Side-chain swaps in a nanobody against a Vibrio protein

The target was a ferric siderophore reductase C-terminal domain-containing protein from Vibrio.

Target sequence: MQDTFHQQLFSACEQISPYLAGHITQPDENMLRYNHSNEAFFEQLYSSLKTAHPEAGNGYWLTRCWDLATWQPLYIAFISVYGFRTLPDFHEFGQSQMGTFVAGFCFASSSHRHGEITELVPHAAEQLSQLFESYRVQLDEQYRCRPGFVKHLLADAIINCCLKLKAFDPSLSLDDVRNNAAMWLSAFQLPLDQIANIRESNNQEDNGMISYVRKSCCLVYKTTQGTLCEDCPRLKN

Starting nanobody, numbered sequentially along the chain: QLQLVESGGGLVQAGGSMRLSCAASRNIEYLGVGWHRQAPGKQRELVAKIWIEQISYADSVKGRFTISRDNTKNTVYLQMNSLKVEDTAVYYCAAGEFETGKQYWGQGTQVTVSS

The two are predicted to dock like this:
Amino acid sequence: MQDTFHQQLFSACEQISPYLAGHITQPDENMLRYNHSNEAFFEQLYSSLKTAHPEAGNGYWLTRCWDLATWQPLYIAFISVYGFRTLPDFHEFGQSQMGTFVAGFCFASSSHRHGEITELVPHAAEQLSQLFESYRVQLDEQYRCRPGFVKHLLADAIINCCLKLKAFDPSLSLDDVRNNAAMWLSAFQLPLDQIANIRESNNQEDNGMISYVRKSCCLVYKTTQGTLCEDCPRLKN
Amino acid sequence: QLQLVESGGGLVQAGGSMRLSCAASRNIEYLGVGWHRQAPGKQRELVAKIWIEQISYADSVKGRFTISRDNTKNTVYLQMNSLKVEDTAVYYCAAGEFETGKQYWGQGTQVTVSS
């Protein structure tokens, strides 16, 4: 018996990451969702990060809130578009808090759209831009989450998703990754200048591997046990 | 951690058929898996790939090779028909890991097509 698209999507997501677990249900009042007052969610998440990492500072706490709020919908969109030529309806989407992390999600129904990648990417970017702007506005009420602050974080996250596609298609060249990044960034109306930071690695261990140096810092090194990320701009060229 | 082991290679006459297997140490149903080959003195090239419902082939093998998988055995297959001397190579299975973007490779299996 063939599983539905959503059942197959959830299975694929969970195999990729055990934290990317989804199901069909109505998002409840405690979830992060579109067209909902999420200030309490963000207050709880921000406070939990501050409690867990009091030494890290408000730059880290806000950056982490943003990255945590955006990682699941980005991963889901990339998996669904490239793996299934299909896009679920992110207007029905909800996300759960798990301690200091945002993990677990739902869709209210099995509503979805089939299409070619070049048709689906603009639709995904439109829905996700609306979703992420709603998060930004609500974060900005208390934490000065300005458009300029999230612009480079979102672009870095999108580029990193494009690099992760090589895990599914090992034939992707540097130009393929850059072209995918350009398509997504253009659809999100984000600057394209960060694409130049996508390069081939000449490290013997990772020979032929494509790498990226982010424009924005994840600030994880400010936590007690944190170190610089592999793609951190603080690592020199 | 992911381990991949290829099997099924050997000697075959031109026009013949052969099936390669790539056994994985864990469930790979939703991972991208590719068959690559490297002939003596040539660069390694992708032959076929499968991810979820997406399958594609190198032009040189289209219509002759078929990639498939058996999720109950954590195994990906390459059925090779109408083999040519030019198909002689070491064949490698590779799979990607989404979180890191890293690829895992098997040790390879030799396919030799004789005239």
């Amino acid at each position: 018996m063939q599983d539905t698209f959503h059942q197959q999507l959830f299975s694929a997501c969970e195999q990729i990451s055990p934290y990317l677990a989804g199901h069909i249900t109505q998002p409840d009042e405690n979830m992060l969702r579109y067209n909902h007052s999420n200030e309490a969610f963000f207050e709880q998440l921000y406070s939990s990060l501050k409690t867990a990492h009091p030494e890290a500072g408000n730059g880290y706490w806000l950056t982490r809130c943003w990255d945590l709020a955006t990682w699941q919908p980005l991963y889901i969109a990339f998996i669904s578009v490239y793996g299934f030529r299909t896009l679920p309806d992110f207007h029905e989407f909800g996300q759960s808090q798990m301690g200091t992390f945002v993990a677990g999600f739902c869709f209210a129904s099995s509503s979805h759209r089939h299409g070619e990648i070049t048709e689906l990417v603009p639709h995904a970017a439109e829905q996700l831009s609306q979703l992420f702007e709603s998060y930004r506005v609500q974060l900005d009420e208390q934490y000065r989450c300005r458009p300029g602050f999230v612009k480079h974080l979102l672009a870095d996250a999108i580029i990193n998703c494009c690099l992760k596609l090589k895990a599914f298609d090992p034939s992707l060249s540097l130009d393929d990754v850059r072209n995918n990044a350009a398509m997504w960034l253009s659809a999100f109306q984000l600057p394209l200048d960060q694409i130049a930071n996508i390069r081939e690695s000449n490290n013997q261990e990772d020979n032929g591997m494509i790498s990226y140096v982010r424009k924005s810092c994840c600030l994880v090194y400010k936590t007690t046990q944190g170190t610089l990320c592999e793609d951190c701009p603080r690592l020199k060229n | 951690q992911l381990q991949l082991v290829e099997s099924g290679g050997g000697l075959v006459q031109a026009g013949g058929s052969m099936r390669l297997s790539c056994a994985a140490s864990r469930n790979i149903e939703y991972l991208g898996v590719g068959w690559h080959r490297q002939a003596p003195g040539k660069q390694r090239e992708l032959v076929a790939k499968i991810w979820i419902e997406q399958i594609s082939y190198a032009d040189s093998v289209k219509g002759r090779f078929t990639i498939s998988r058996d999720n109950t055995k954590n195994t990906v297959y390459l059925q090779m028909n109408s083999l040519k001397v030019e198909d002689t190579a070491v064949y490698y299975c590779a799979a990607g890991e989404f979180e890191t973007g890293k690829q895992y490779w098997g040790q390879g299996t030799q396919v030799t097509v004789s005239s």

Nothing here was measured in a binding experiment; every structure and outcome came from a prediction model.

In the first trial, the nanobody swap F98E was predicted to destabilize the complex. Phe98, in the CDR3 loop, had nestled against the target's Ile16, Tyr75, Lys164 and Phe168, and with glutamate the model found no reliable binding pose. This largely greasy patch probably could not accommodate a charge in place of a ring, and the starting design remained the incumbent.

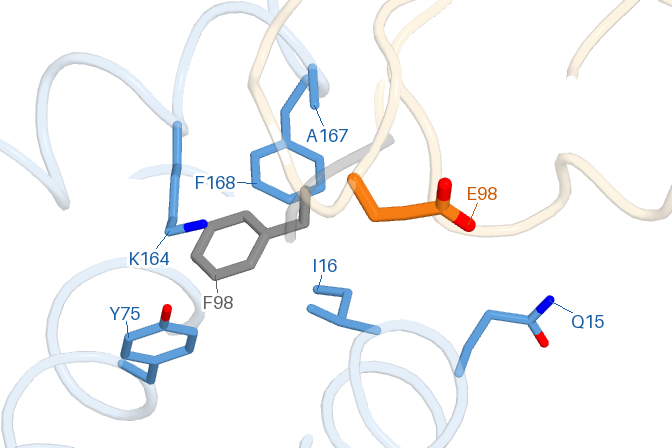
F98E, with the old side chain in gray, the new one in orange, and target residues including Ile16, Tyr75, Lys164 and Phe168 in blue. Only one of the repeated predictions is pictured each time, with dashes for its possible hydrogen bonds; only those that persist from model to model count as bonds in the text.

G96E, also in CDR3, gave a poorer predicted binder. Gly96 had only grazed the target's Ala167, and the variant could not be placed with confidence. Added bulk, added charge or the loss of glycine's flexibility could each have been responsible.

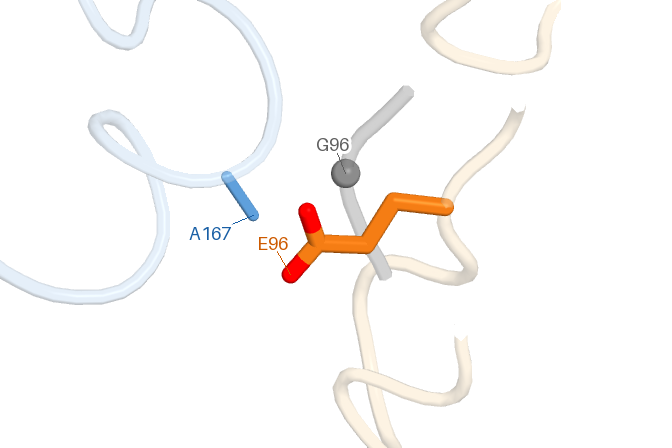
G96E beside the target's Ala167.

With I52V, in CDR2, predicted affinity fell. Ile52 had rested on the target's Gly83 and Phe84, whereas valine left the pose uncertain. Valine is just one carbon smaller, which suggested that reach mattered at this position.

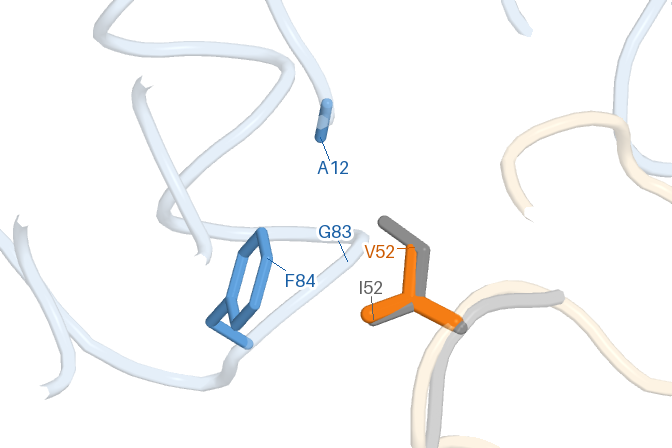
I52V with the target's Ala12, Gly83 and Phe84.

Next door, E53L was predicted to bind far better and became the incumbent. Glu53 had hardly met the target's Gln8 and Gly83; leucine packed against Phe84 and formed a backbone-to-backbone hydrogen bond with Gly83. A nonpolar side chain probably suited that aromatic neighbor better than a carboxylate did.

The wider interface shifted too. The binder's Trp51, Gln54 and Gln103 gained contacts with the target's Ile79, Phe84 and Ala167, respectively. Its Asn27 and Tyr30 lost backbone hydrogen bonds to target Gln15, and its Leu46 lost contact with Ser171.

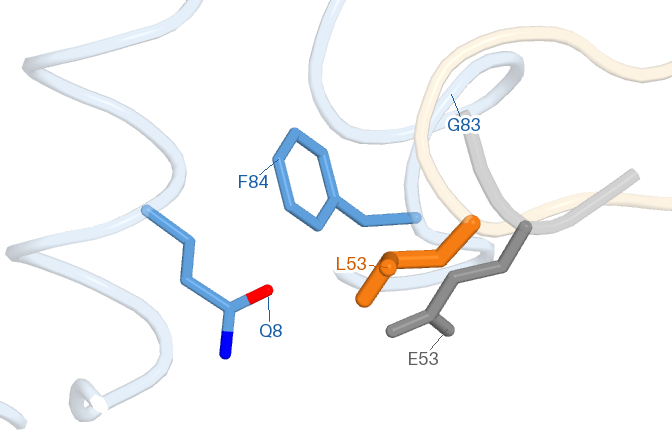
E53L with the target's Gln8, Gly83 and Phe84.

G32V, in CDR1, made the new incumbent far less likely to bind, by the model. Gly32 had sat just within reach of the target's Phe168, and valine yielded no dependable pose. There may have been no room for a branched side chain.

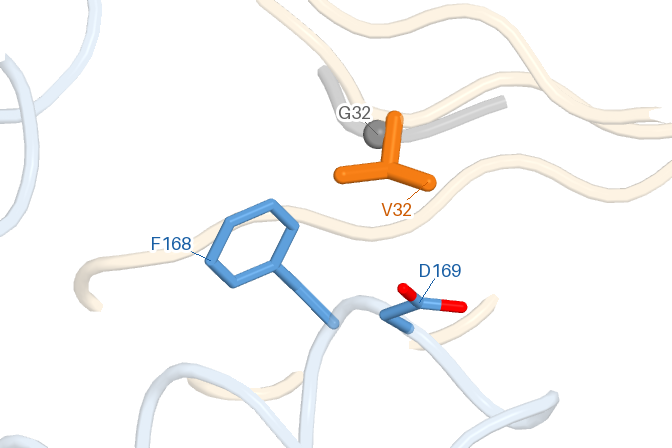
G32V near the target's Phe168 and Asp169.

I52L was predicted to stabilize the complex and was carried forward. Leucine kept isoleucine's contacts with the target's Gly83 and Phe84 and also reached Ala12. The two side chains are the same size, but leucine branches farther from the backbone, so shape was the likely explanation.

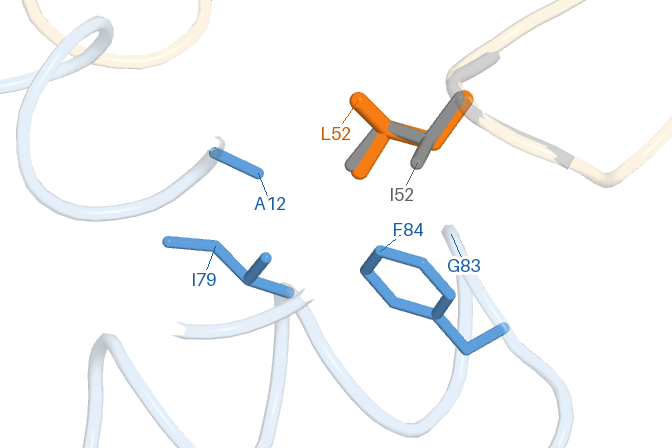
I52L among the target's Ala12, Ile79, Gly83 and Phe84.

The next trial combined Y30W and G96M, and predicted affinity fell sharply. In the incumbent, Tyr30 lay against the target's Ser11, Ala12 and Gln15, while Gly96 skimmed Ala167 and Phe168. With both enlarged, the model could not settle on a pose. Crowding was plausible, but neither swap could be blamed individually.

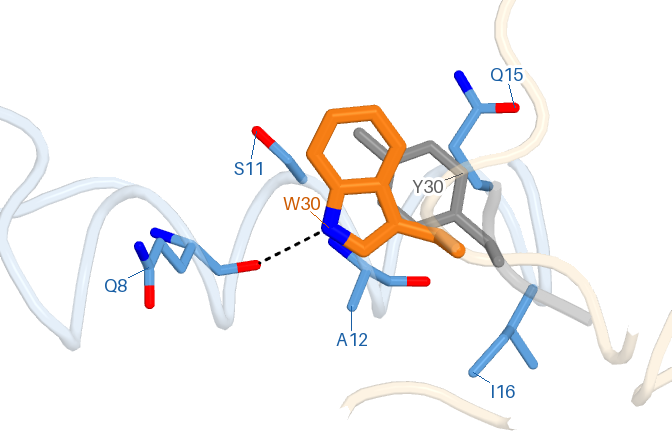
Y30W with the target's Gln8, Ser11, Ala12, Gln15 and Ile16.

S56D, in CDR2, produced a better predicted binder, which took over as the incumbent. Ser56 had no consistent partner on the target, but aspartate formed a salt bridge with the target's Arg85. Pairing opposite charges apparently brought an idle position into the interface.

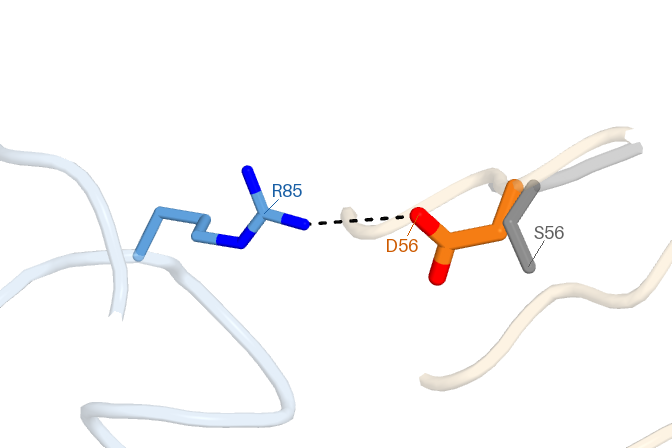
S56D and the target's Arg85.

L52S was predicted to destabilize the complex severely. Leucine had bridged the target's Ala12, Gly83 and Phe84, and small, polar serine left no trustworthy pose. Together with the valine result, this pointed to a need for a nonpolar side chain long enough to fill the space.

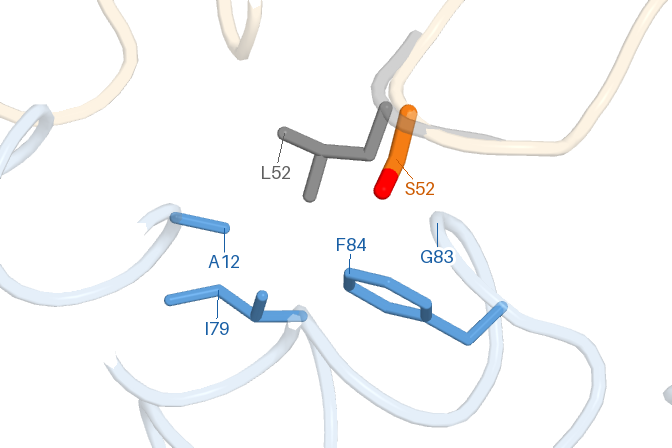
L52S among the target's Ala12, Ile79, Gly83 and Phe84.

G101Y, in CDR3, was predicted to bind worse. Where glycine had only brushed the target's Ala167, tyrosine leaned on Leu163 and Lys164. The binder's Glu99 also gained packing with target Tyr75 and a salt bridge to Lys164. These added contacts did not explain the outcome, a reminder that more contact need not mean a better design.

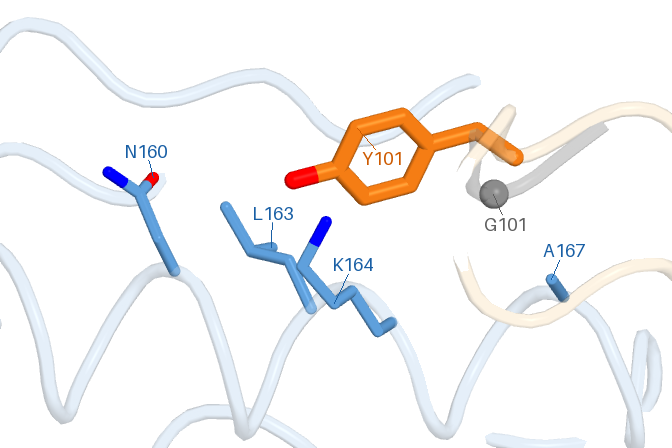
G101Y with the target's Asn160, Leu163, Lys164 and Ala167.

Q54W lowered predicted affinity. Gln54 had lain along the target's Gly83, Phe84 and Arg85. Tryptophan preserved the backbone hydrogen bond with Gly83 and the Arg85 contact, but exchanged packing on Gly83 and Phe84 for Tyr82. The bulky ring may have fitted this stretch less well than a slender side chain.

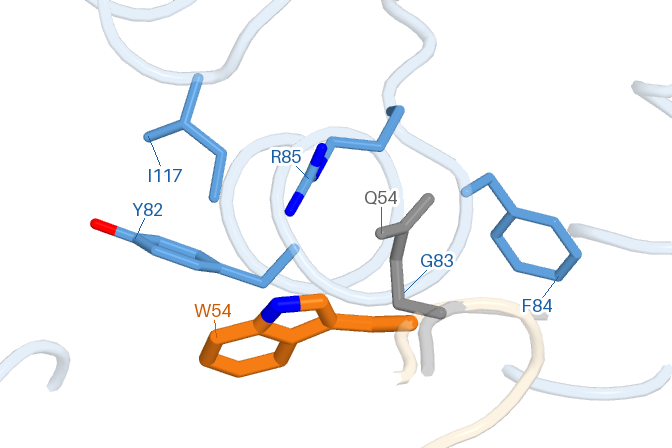
Q54W with the target's Tyr82, Gly83, Phe84 and Arg85.

Y30V and G96W together made a poorer predicted binder. Val30 kept the target's Ala12 and Gln15 as partners and traded Ser11 for Ile16, while Trp96 pressed on Leu165 and Phe168 where glycine had made little contact. Meanwhile, the binder's Phe98 lost its hold on Ile16 and Phe168, and its Gln54 lost the backbone bond with Gly83. Tryptophan may have competed with Phe98 for space, although neither swap was tried alone.

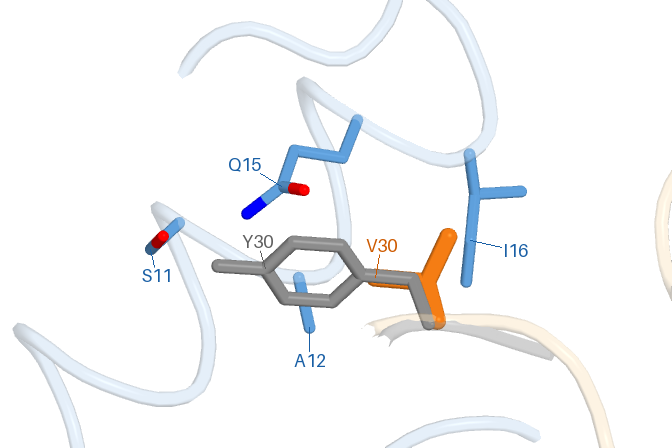
Y30V with the target's Ser11, Ala12, Gln15 and Ile16.

By the model, K49D in CDR2 made the nanobody less likely to bind. Lys49 had packed against the target's Asp169 and formed a salt bridge with it; aspartate merely grazed Phe168. Replacing an attractive charge with a like one probably cost more than the binder's Phe98 recovered through a new contact with target Leu165.

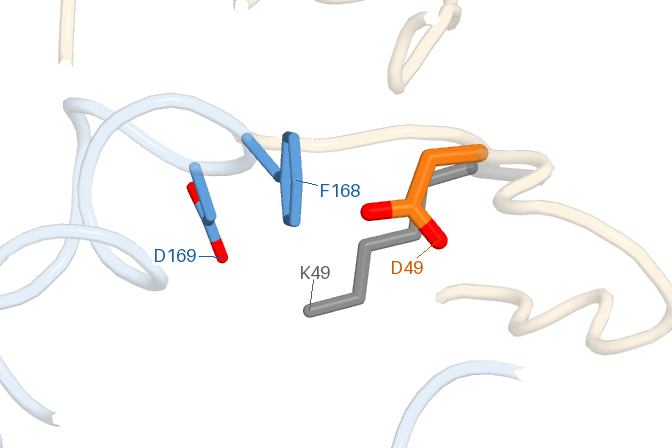
K49D beside the target's Phe168 and Asp169.

The pairing of W51I and F98I was predicted to bind far worse. Trp51 had covered the target's Ile79, Tyr82, Gly83 and Phe168, whereas Ile51 reached only Phe168 and Asp169. Ile98 retained the target's Ile16, Lys164 and Phe168 but gave up Tyr75, Phe78 and Ile79. The binder's Glu99 also lost its backbone hydrogen bond to Lys164, while its His36, Leu46 and Lys49 picked up contacts with target Ser171. The isoleucines seemed too small to cover what the rings had, though the loss could not be divided between them.

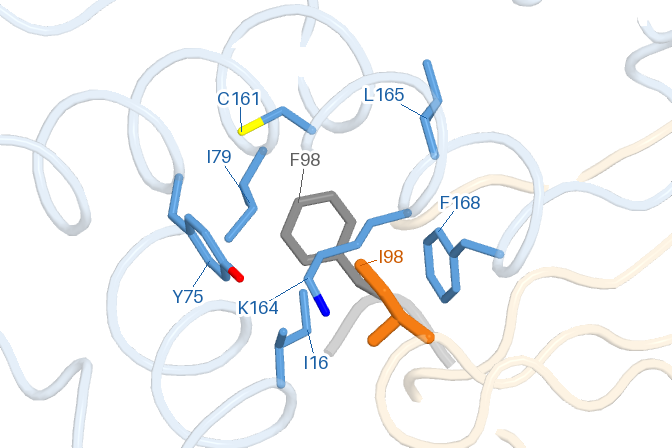
F98I among target residues including Ile16, Tyr75, Ile79, Lys164 and Phe168.

With Q54E and Q103T, predicted affinity rose, and both swaps were kept. Glu54 still lay against the target's Gly83, Phe84 and Arg85, losing the backbone bond with Gly83 but adding a salt bridge to Arg85. Thr103 stayed on the target's Pro170, gave up packing on Ala167, and hydrogen-bonded to the backbone of Ala167 where glutamine had used that of Lys166. The binder's Phe98 also reached target Leu165. The extra charge pair may have helped, but the trial did not separate the two swaps.

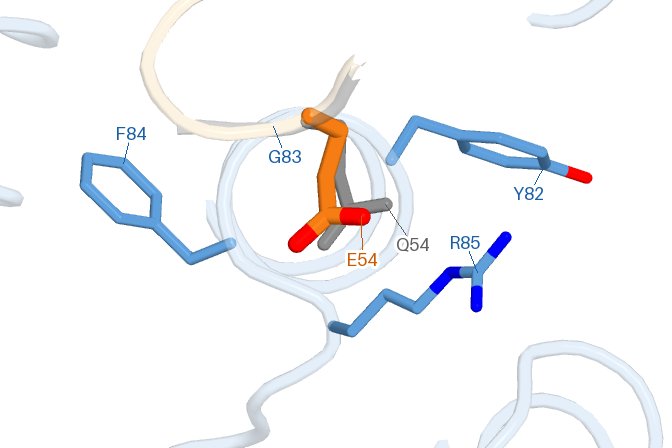
Q54E with the target's Tyr82, Gly83, Phe84 and Arg85.

The best design in the series carried I52L, E53L, Q54E, S56D and Q103T. It was predicted to bind far better than the starting nanobody, and its interface was modelled with confidence.

Final sequence: QLQLVESGGGLVQAGGSMRLSCAASRNIEYLGVGWHRQAPGKQRELVAKIWLLEIDYADSVKGRFTISRDNTKNTVYLQMNSLKVEDTAVYYCAAGEFETGKTYWGQGTQVTVSS

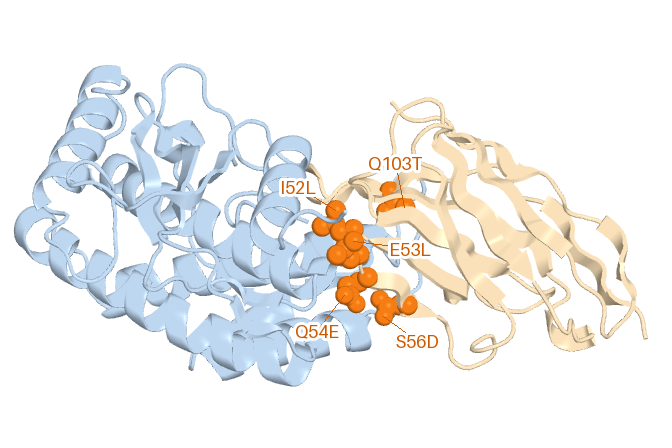
The whole final complex, with the target in pale blue, the binder in pale orange and the side chains that differ from the start as orange spheres.

Against this target, the predictions favored an aromatic core built from the binder's Trp51 and Phe98, which between them covered the target's Ile16, Tyr75, Phe78, Ile79, Tyr82, Leu165 and Phe168. Beside that core, they favored leucines at binder positions 52 and 53, against target Gly83 and Phe84. The target's Arg85 was best met by acidic side chains: Asp56 and, less certainly, Glu54. Around the rim, the binder's Tyr30 rested on Ala12 and Gln15, its Glu99 hydrogen-bonded to Tyr75 and Lys164, and its His36, Leu46, Thr103 and Trp105 met the target loop from Asp169 to Ser171. Lysine was preferred to aspartate at binder position 49, although in the final model it lay on Phe168 without its earlier salt bridge.

The predictions argued against shortening the side chain at binder position 52, putting an acid at 49 or 98, placing tryptophan at 54, or exchanging both core rings for isoleucine. They also favored leaving the binder's Gly32, Gly96 and Gly101 alone, since every variant that enlarged one, singly or alongside another swap, was a poorer predicted binder.